The target is the intracellular proteinase inhibitor BsuPI from Sinobaca.

Target sequence: MRWLAAGFMVIMLFTGCGAAEVEEVESGESSMHTEEWELSGGFDEEEYTWEFDFNNISGEPLDLAFNSGQEINVSIYKEGESEPVYNYADEKVFTQSLKEITIRDGNTRKWEEDVDFDLMEPGNYTISFELLVSEINGTTPEQPIELEDHFSIE

Starting minibinder sequence: EEYEDYDSIIIAPYKKGDKSYIGLLITYADPDKPPEYRSYEVDEDKNILENLIEARKDPENFDYSKLSEKNREVFKELYEKFPHFFKRLR

Co-folded model of the target and the binder:
């Protein structure tokens, strides 16, 4: 069952100390966008899967270049812990390779994977996504291409 | 005739026995077209992937004197046979 609950990426432009409240962090998607592409991603607490999407909205093909076999990274942290409970790269072997993928206008490239339910105790979590692209259409991104989202396991 | 539209191109060095190679895997936009595999024997070069990265970014200004004669011929063939890979970053 897919869920489409909207995650709200508020990159608070200002991240000063905030009051910590117990808020229900809904299963949702965070997003980041430019004039050329959109990222979205989130964690499904019912299926224990994450999804990370790159959508080309530029009007032209986007060529994503990677300097290794690893295209993304995904990390899940439990609130208050400095080490992730899940990292996408764990137990994977990435080749030393050059890769280029072409995403045509209006198309989305998806990454998704199940997370072992037994690794996640009840609590509040942060999931972080990164697109490890070296260039898009020959241009190095000016900032890391990444998202965060929050969710709870009950 | 031009090359078909690619969905992806992967270039990776590998070894088999005592010999070194550059392998290519090409996947096409046409779902009915099977992936294409090619292999080029090369002289061993610990920096071959870095050299491929540099040559892809600017093939006309890459310093080919860094490469052995054999590897230079392979890089030039890759540039000539797969211009979309080397120029898709337009």

All structures and effects described here come from computational prediction, not from measurement.

## Trial 1: p.Lys57Tyr and p.Phe85Leu

Together, p.Lys57Tyr in the binder's first helix and p.Phe85Leu in a loop leave predicted affinity about unchanged. Lys57 only grazes target Glu135, whereas tyrosine hydrogen-bonds to target Asn67. Phe85 rests against target Leu98 and Glu100, but the smaller leucine hardly reaches Glu100, and binder Leu52 now meets Leu98. Gains and losses may cancel, and neither mutation is kept.

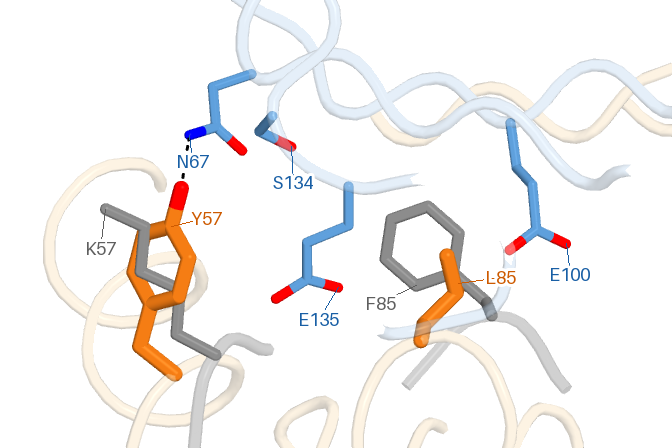
Mutations p.Lys57Tyr and p.Phe85Leu near target Asn67, Glu100 and Glu135, with the old binder overlaid on the new pose, old side chains gray, new ones orange and target residues blue. These views use one predicted model apiece and draw its polar contacts as dashes; the text follows the consensus of the predictions, so the two can differ.

## Trial 2: p.Ile9Phe

In the binder's first strand, p.Ile9Phe is computed to be neutral. Either residue forms a backbone hydrogen bond with target Glu100, a strand pairing that needs no particular side chain. Nearby contacts shift without net benefit, so the starting design stays.

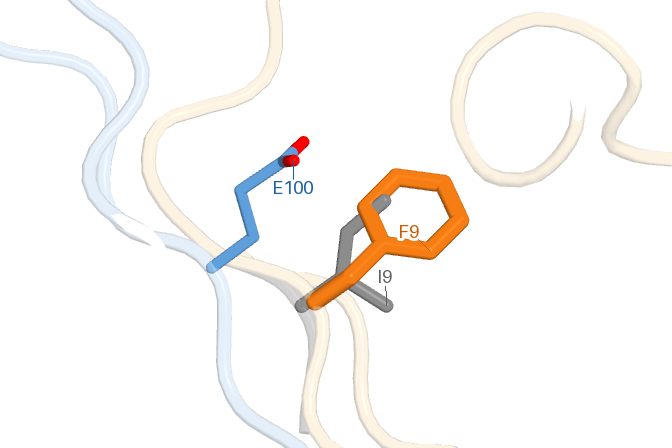
Mutation p.Ile9Phe beside target Glu100.

## Trial 3: p.Ile10Thr

The next mutation along that strand, p.Ile10Thr, is predicted to strengthen binding. Isoleucine lies against target Lys99, while threonine only brushes Ser97, Leu98 and Lys99, so the contacts do not explain the gain. Threonine retains the branched shape that suits a strand, and its polarity may fit better beside a lysine. This becomes the best design so far.

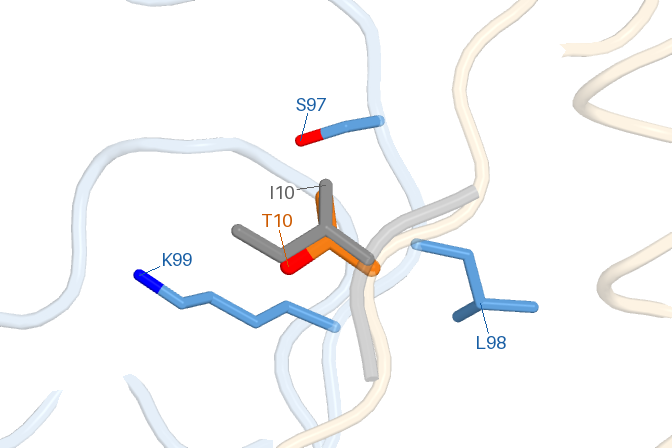
Mutation p.Ile10Thr with target Ser97, Leu98 and Lys99.

## Trial 4: p.Arg56Lys

With p.Arg56Lys in the first helix, the binder underperforms in silico. Arginine leans on target Leu98 and forms a salt bridge with Glu100. Lysine has the same charge but a shorter reach, and in this model it scarcely touches Glu100. Binder Tyr6 also loses its backbone hydrogen bond to target Arg104. These losses may account for the decline, and the mutation is dropped.

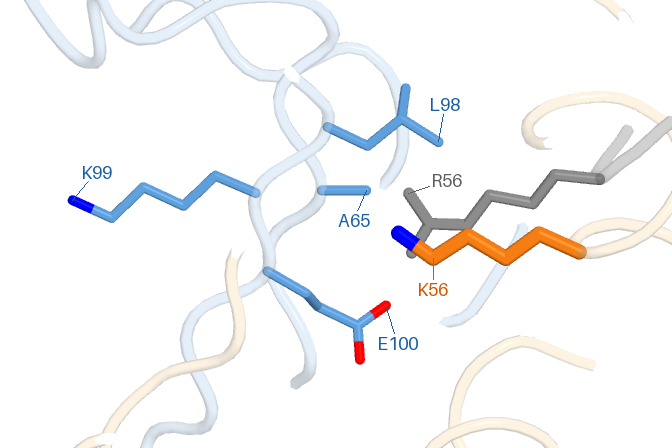
Mutation p.Arg56Lys near target Ala65, Leu98 and Glu100.

## Trial 5: p.Leu49Ile and p.Lys57Tyr

Predicted affinity is far lower when the first helix carries both p.Leu49Ile and p.Lys57Tyr. Leu49 covers target Gln96, Ser97 and Leu98, but isoleucine, which branches closer to the backbone, misses Leu98. Tyr57 gives up lysine's faint contact with target Glu135 and this time finds no stable partner. Uncovering the hydrophobic Leu98 is a plausible cause, although the two effects cannot be separated. Both mutations are discarded.

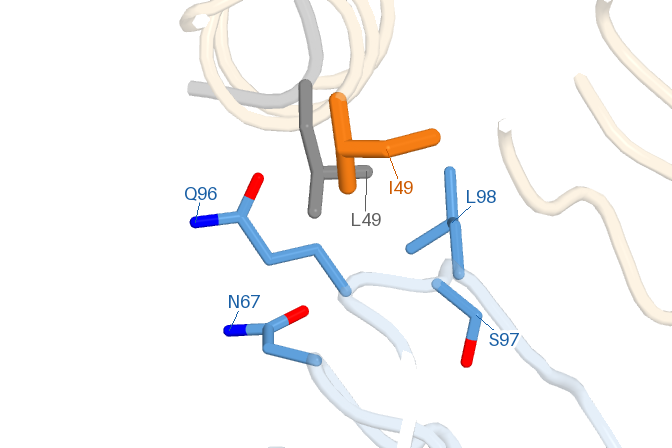
Mutation p.Leu49Ile with target Gln96, Ser97 and Leu98.

## Trial 6: p.Tyr6Asp

In the loop preceding the first strand, p.Tyr6Asp is computed to be favorable. Tyr6 offers a backbone hydrogen bond to target Arg104. Aspartate instead settles against target Ile101 and Ile103 and forms a salt bridge with Arg109. Closer packing and complementary charge probably anchor this end of the strand. Asp6 joins Thr10 in the best design so far.

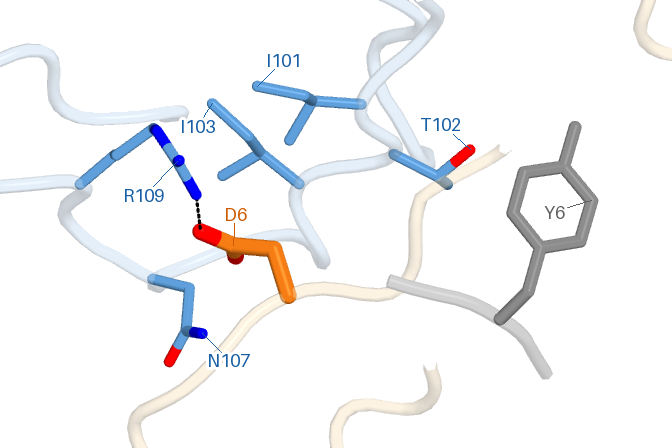
Mutation p.Tyr6Asp near target Ile101, Ile103 and Arg109, with the old binder overlaid on the new pose.

## Trial 7: p.Pro13Leu and p.Arg56Lys

Combining p.Pro13Leu in the first strand with p.Arg56Lys is predicted to weaken binding. Proline and leucine both just skim target Gln96. Arg56, which here contacts target Ala65 and pairs with Glu100, gives way to a lysine that again falls short of the salt bridge. Binder Leu52 replaces Phe85 against target Leu98. The missing charge pair may contribute, but either mutation could be responsible, and neither is kept.

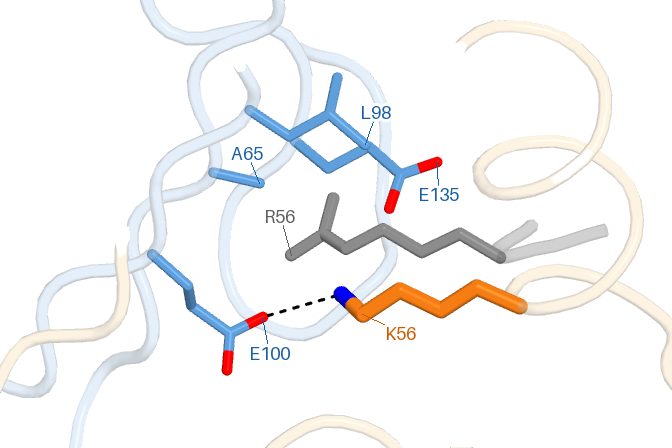
Mutation p.Arg56Lys with target Ala65, Leu98 and Glu100.

## Trial 8: p.Ile53Leu and p.His84Ser

The pairing of p.Ile53Leu in the first helix with p.His84Ser in a loop makes no clear difference in silico. Leucine sits against target Asn67 and Leu98 just as isoleucine does, so either hydrophobic shape seems to fit. Serine forfeits only histidine's marginal contact with target Glu100. The best design so far is unchanged.

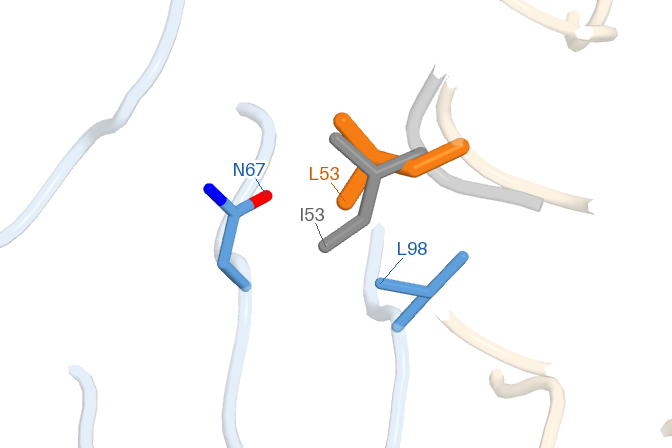
Mutation p.Ile53Leu with target Asn67 and Leu98.

## Trial 9: p.Pro13Leu

On its own, p.Pro13Leu lowers predicted affinity. Unlike proline, leucine has a backbone NH, and the light touch on target Gln96 becomes a backbone hydrogen bond. Meanwhile, binder Phe85 leaves target Leu98. The new bond does not rescue the design, perhaps because proline's rigidity helps shape this part of the strand. Pro13 stays.

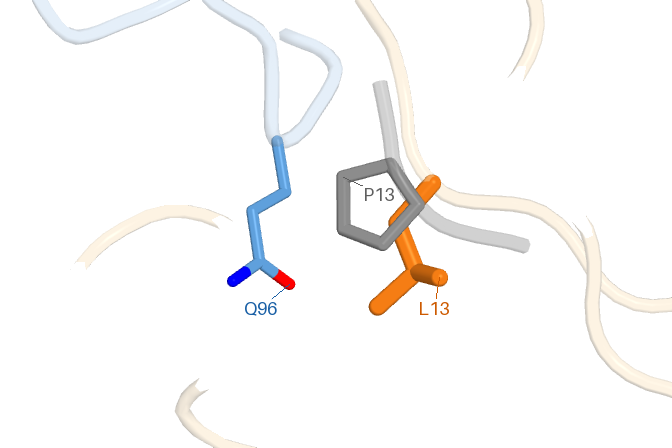
Mutation p.Pro13Leu beside target Gln96.

## Trial 10: p.Ser8Glu

The first-strand mutation p.Ser8Glu is computed to be unfavorable. Like serine, glutamate lies against target Ile101, and it adds a salt bridge with Arg109. However, it also brings a negative charge close to target Glu71. Repulsion may outweigh the new attraction, especially as binder Asp6 already pairs with Arg109 in the best design so far. Serine is retained.

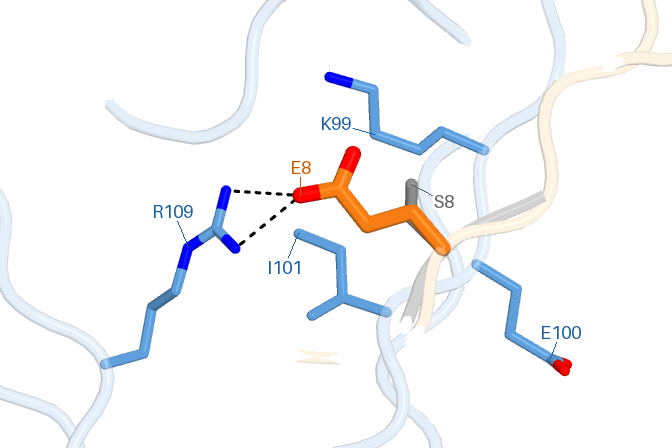
Mutation p.Ser8Glu near target Ile101 and Arg109.

## Trial 11: p.Ser8Ala and p.Ile53Glu

Predicted affinity holds about level with p.Ser8Ala in the strand and p.Ile53Glu in the helix. Alanine preserves the contact with target Ile101, suggesting that a small side chain suffices. Glu53 still reaches target Leu98 but loses isoleucine's contact with Asn67, and binder Phe85 slips off Leu98. The pair is tolerated but not adopted.

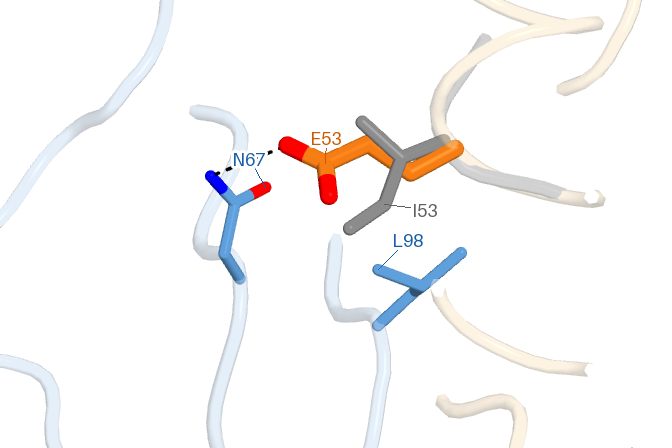
Mutation p.Ile53Glu with target Asn67 and Leu98.

## Trial 12: p.Leu49Phe and p.Arg56Lys

A binder with p.Leu49Phe and p.Arg56Lys in its first helix outperforms the best design so far in silico. Phenylalanine spans the same target residues as leucine, Gln96, Ser97 and Leu98, with a broader face. Lys56 trades arginine's contact with target Ala65 for Leu98 and, unlike in earlier trials, keeps the salt bridge to Glu100. Binder Leu89 also comes to rest on target Gly138.

The ring may improve packing in a way that lets lysine reach its partner, but Phe49 is never tested alone, so the gain belongs to the pair. Both mutations are carried forward.

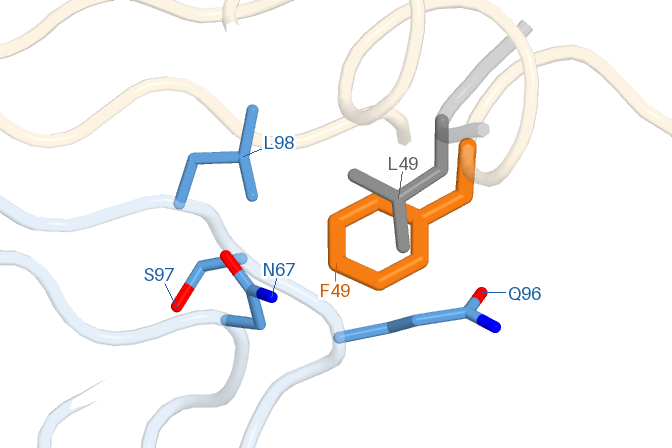
Mutation p.Leu49Phe with target Gln96, Ser97 and Leu98.

## Trial 13: p.Pro13Leu

In this new background, p.Pro13Leu is predicted to weaken binding greatly. Leucine, like proline, makes only glancing contact with target Gln96, and binder Leu89 parts from target Gly138. These small changes do not explain so large a drop. A structural role for proline would fit all the trials at this position, and Pro13 is kept.

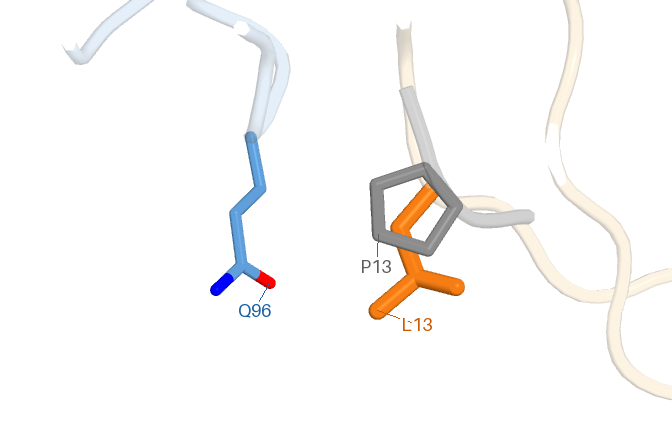
Mutation p.Pro13Leu next to target Gln96.

## Trial 14: p.Glu4Asp

Shortening an acidic loop residue with p.Glu4Asp has no clear computed effect. Glutamate has no lasting target contact, and aspartate merely grazes target Asn107, so this position appears peripheral. Binder Leu89 again leaves target Gly138, suggesting that this contact matters little. The mutation is not kept.

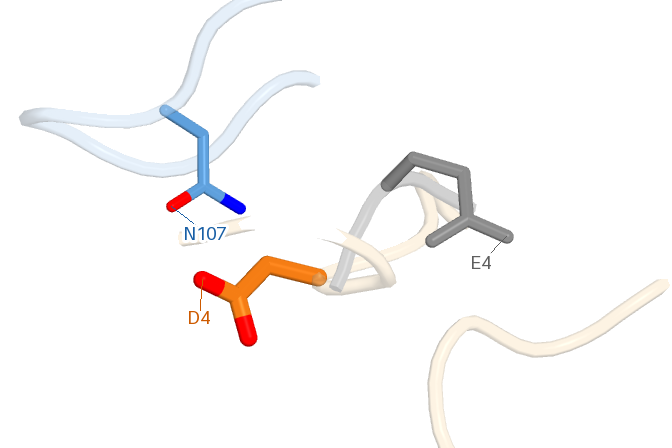
Mutation p.Glu4Asp near target Asn107.

## Trial 15: p.Lys46Pro

The loop mutation p.Lys46Pro leaves predicted affinity essentially where it was. Neither residue engages the target consistently, so stiffening this loop seems to offer the interface little. Binder Leu89 loses target Gly138 here too, and Lys46 stays.

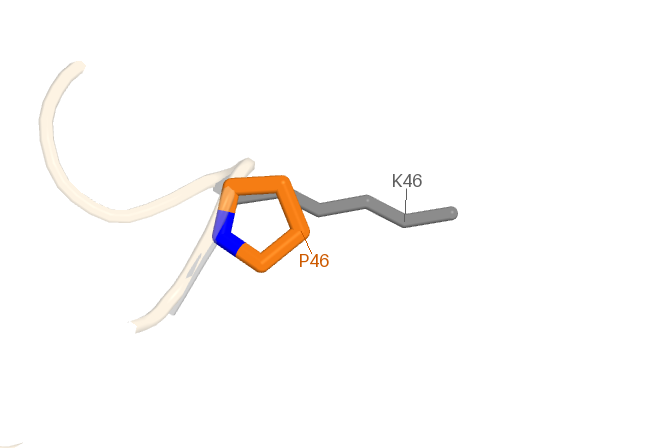
Mutation p.Lys46Pro, with no target residue close enough to draw.

## The final design

The best design overall comes from trial 12 and carries p.Tyr6Asp, p.Ile10Thr, p.Leu49Phe and p.Arg56Lys. Its interface is modelled with confidence, and its predicted affinity is far higher than that of the starting design.

Final sequence: EEYEDDDSITIAPYKKGDKSYIGLLITYADPDKPPEYRSYEVDEDKNIFENLIEAKKDPENFDYSKLSEKNREVFKELYEKFPHFFKRLR

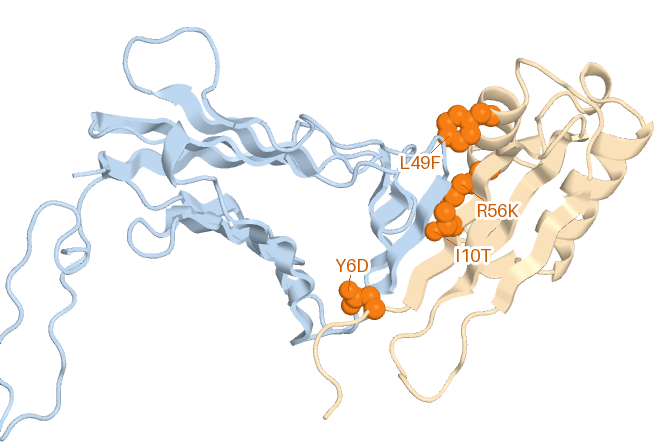
The final complex, with the target pale blue, the binder pale orange and side chains that differ from the start as orange spheres.

## What this target wants

The predictions favor a binder strand that pairs with the target's own, with binder Asp7, Ile9 and Ile11 making backbone hydrogen bonds to target Thr102, Glu100 and Leu98, respectively. Along that stretch they favor an acidic residue at position 6 facing target Arg109, a small uncharged residue at 8 against target Ile101, threonine over isoleucine at 10, and proline at 13.

On the helix, the models favor covering target Leu98. The best combination is an aromatic ring at position 49 with a lysine at 56 that reaches target Glu100, while position 53 appears more permissive.

The predictions argue against leucine at 13, even when it adds a hydrogen bond, and against glutamate at 8, close to target Glu71. They also disfavor isoleucine at 49 together with tyrosine at 57, and lysine at 56 in settings where it fails to form the salt bridge.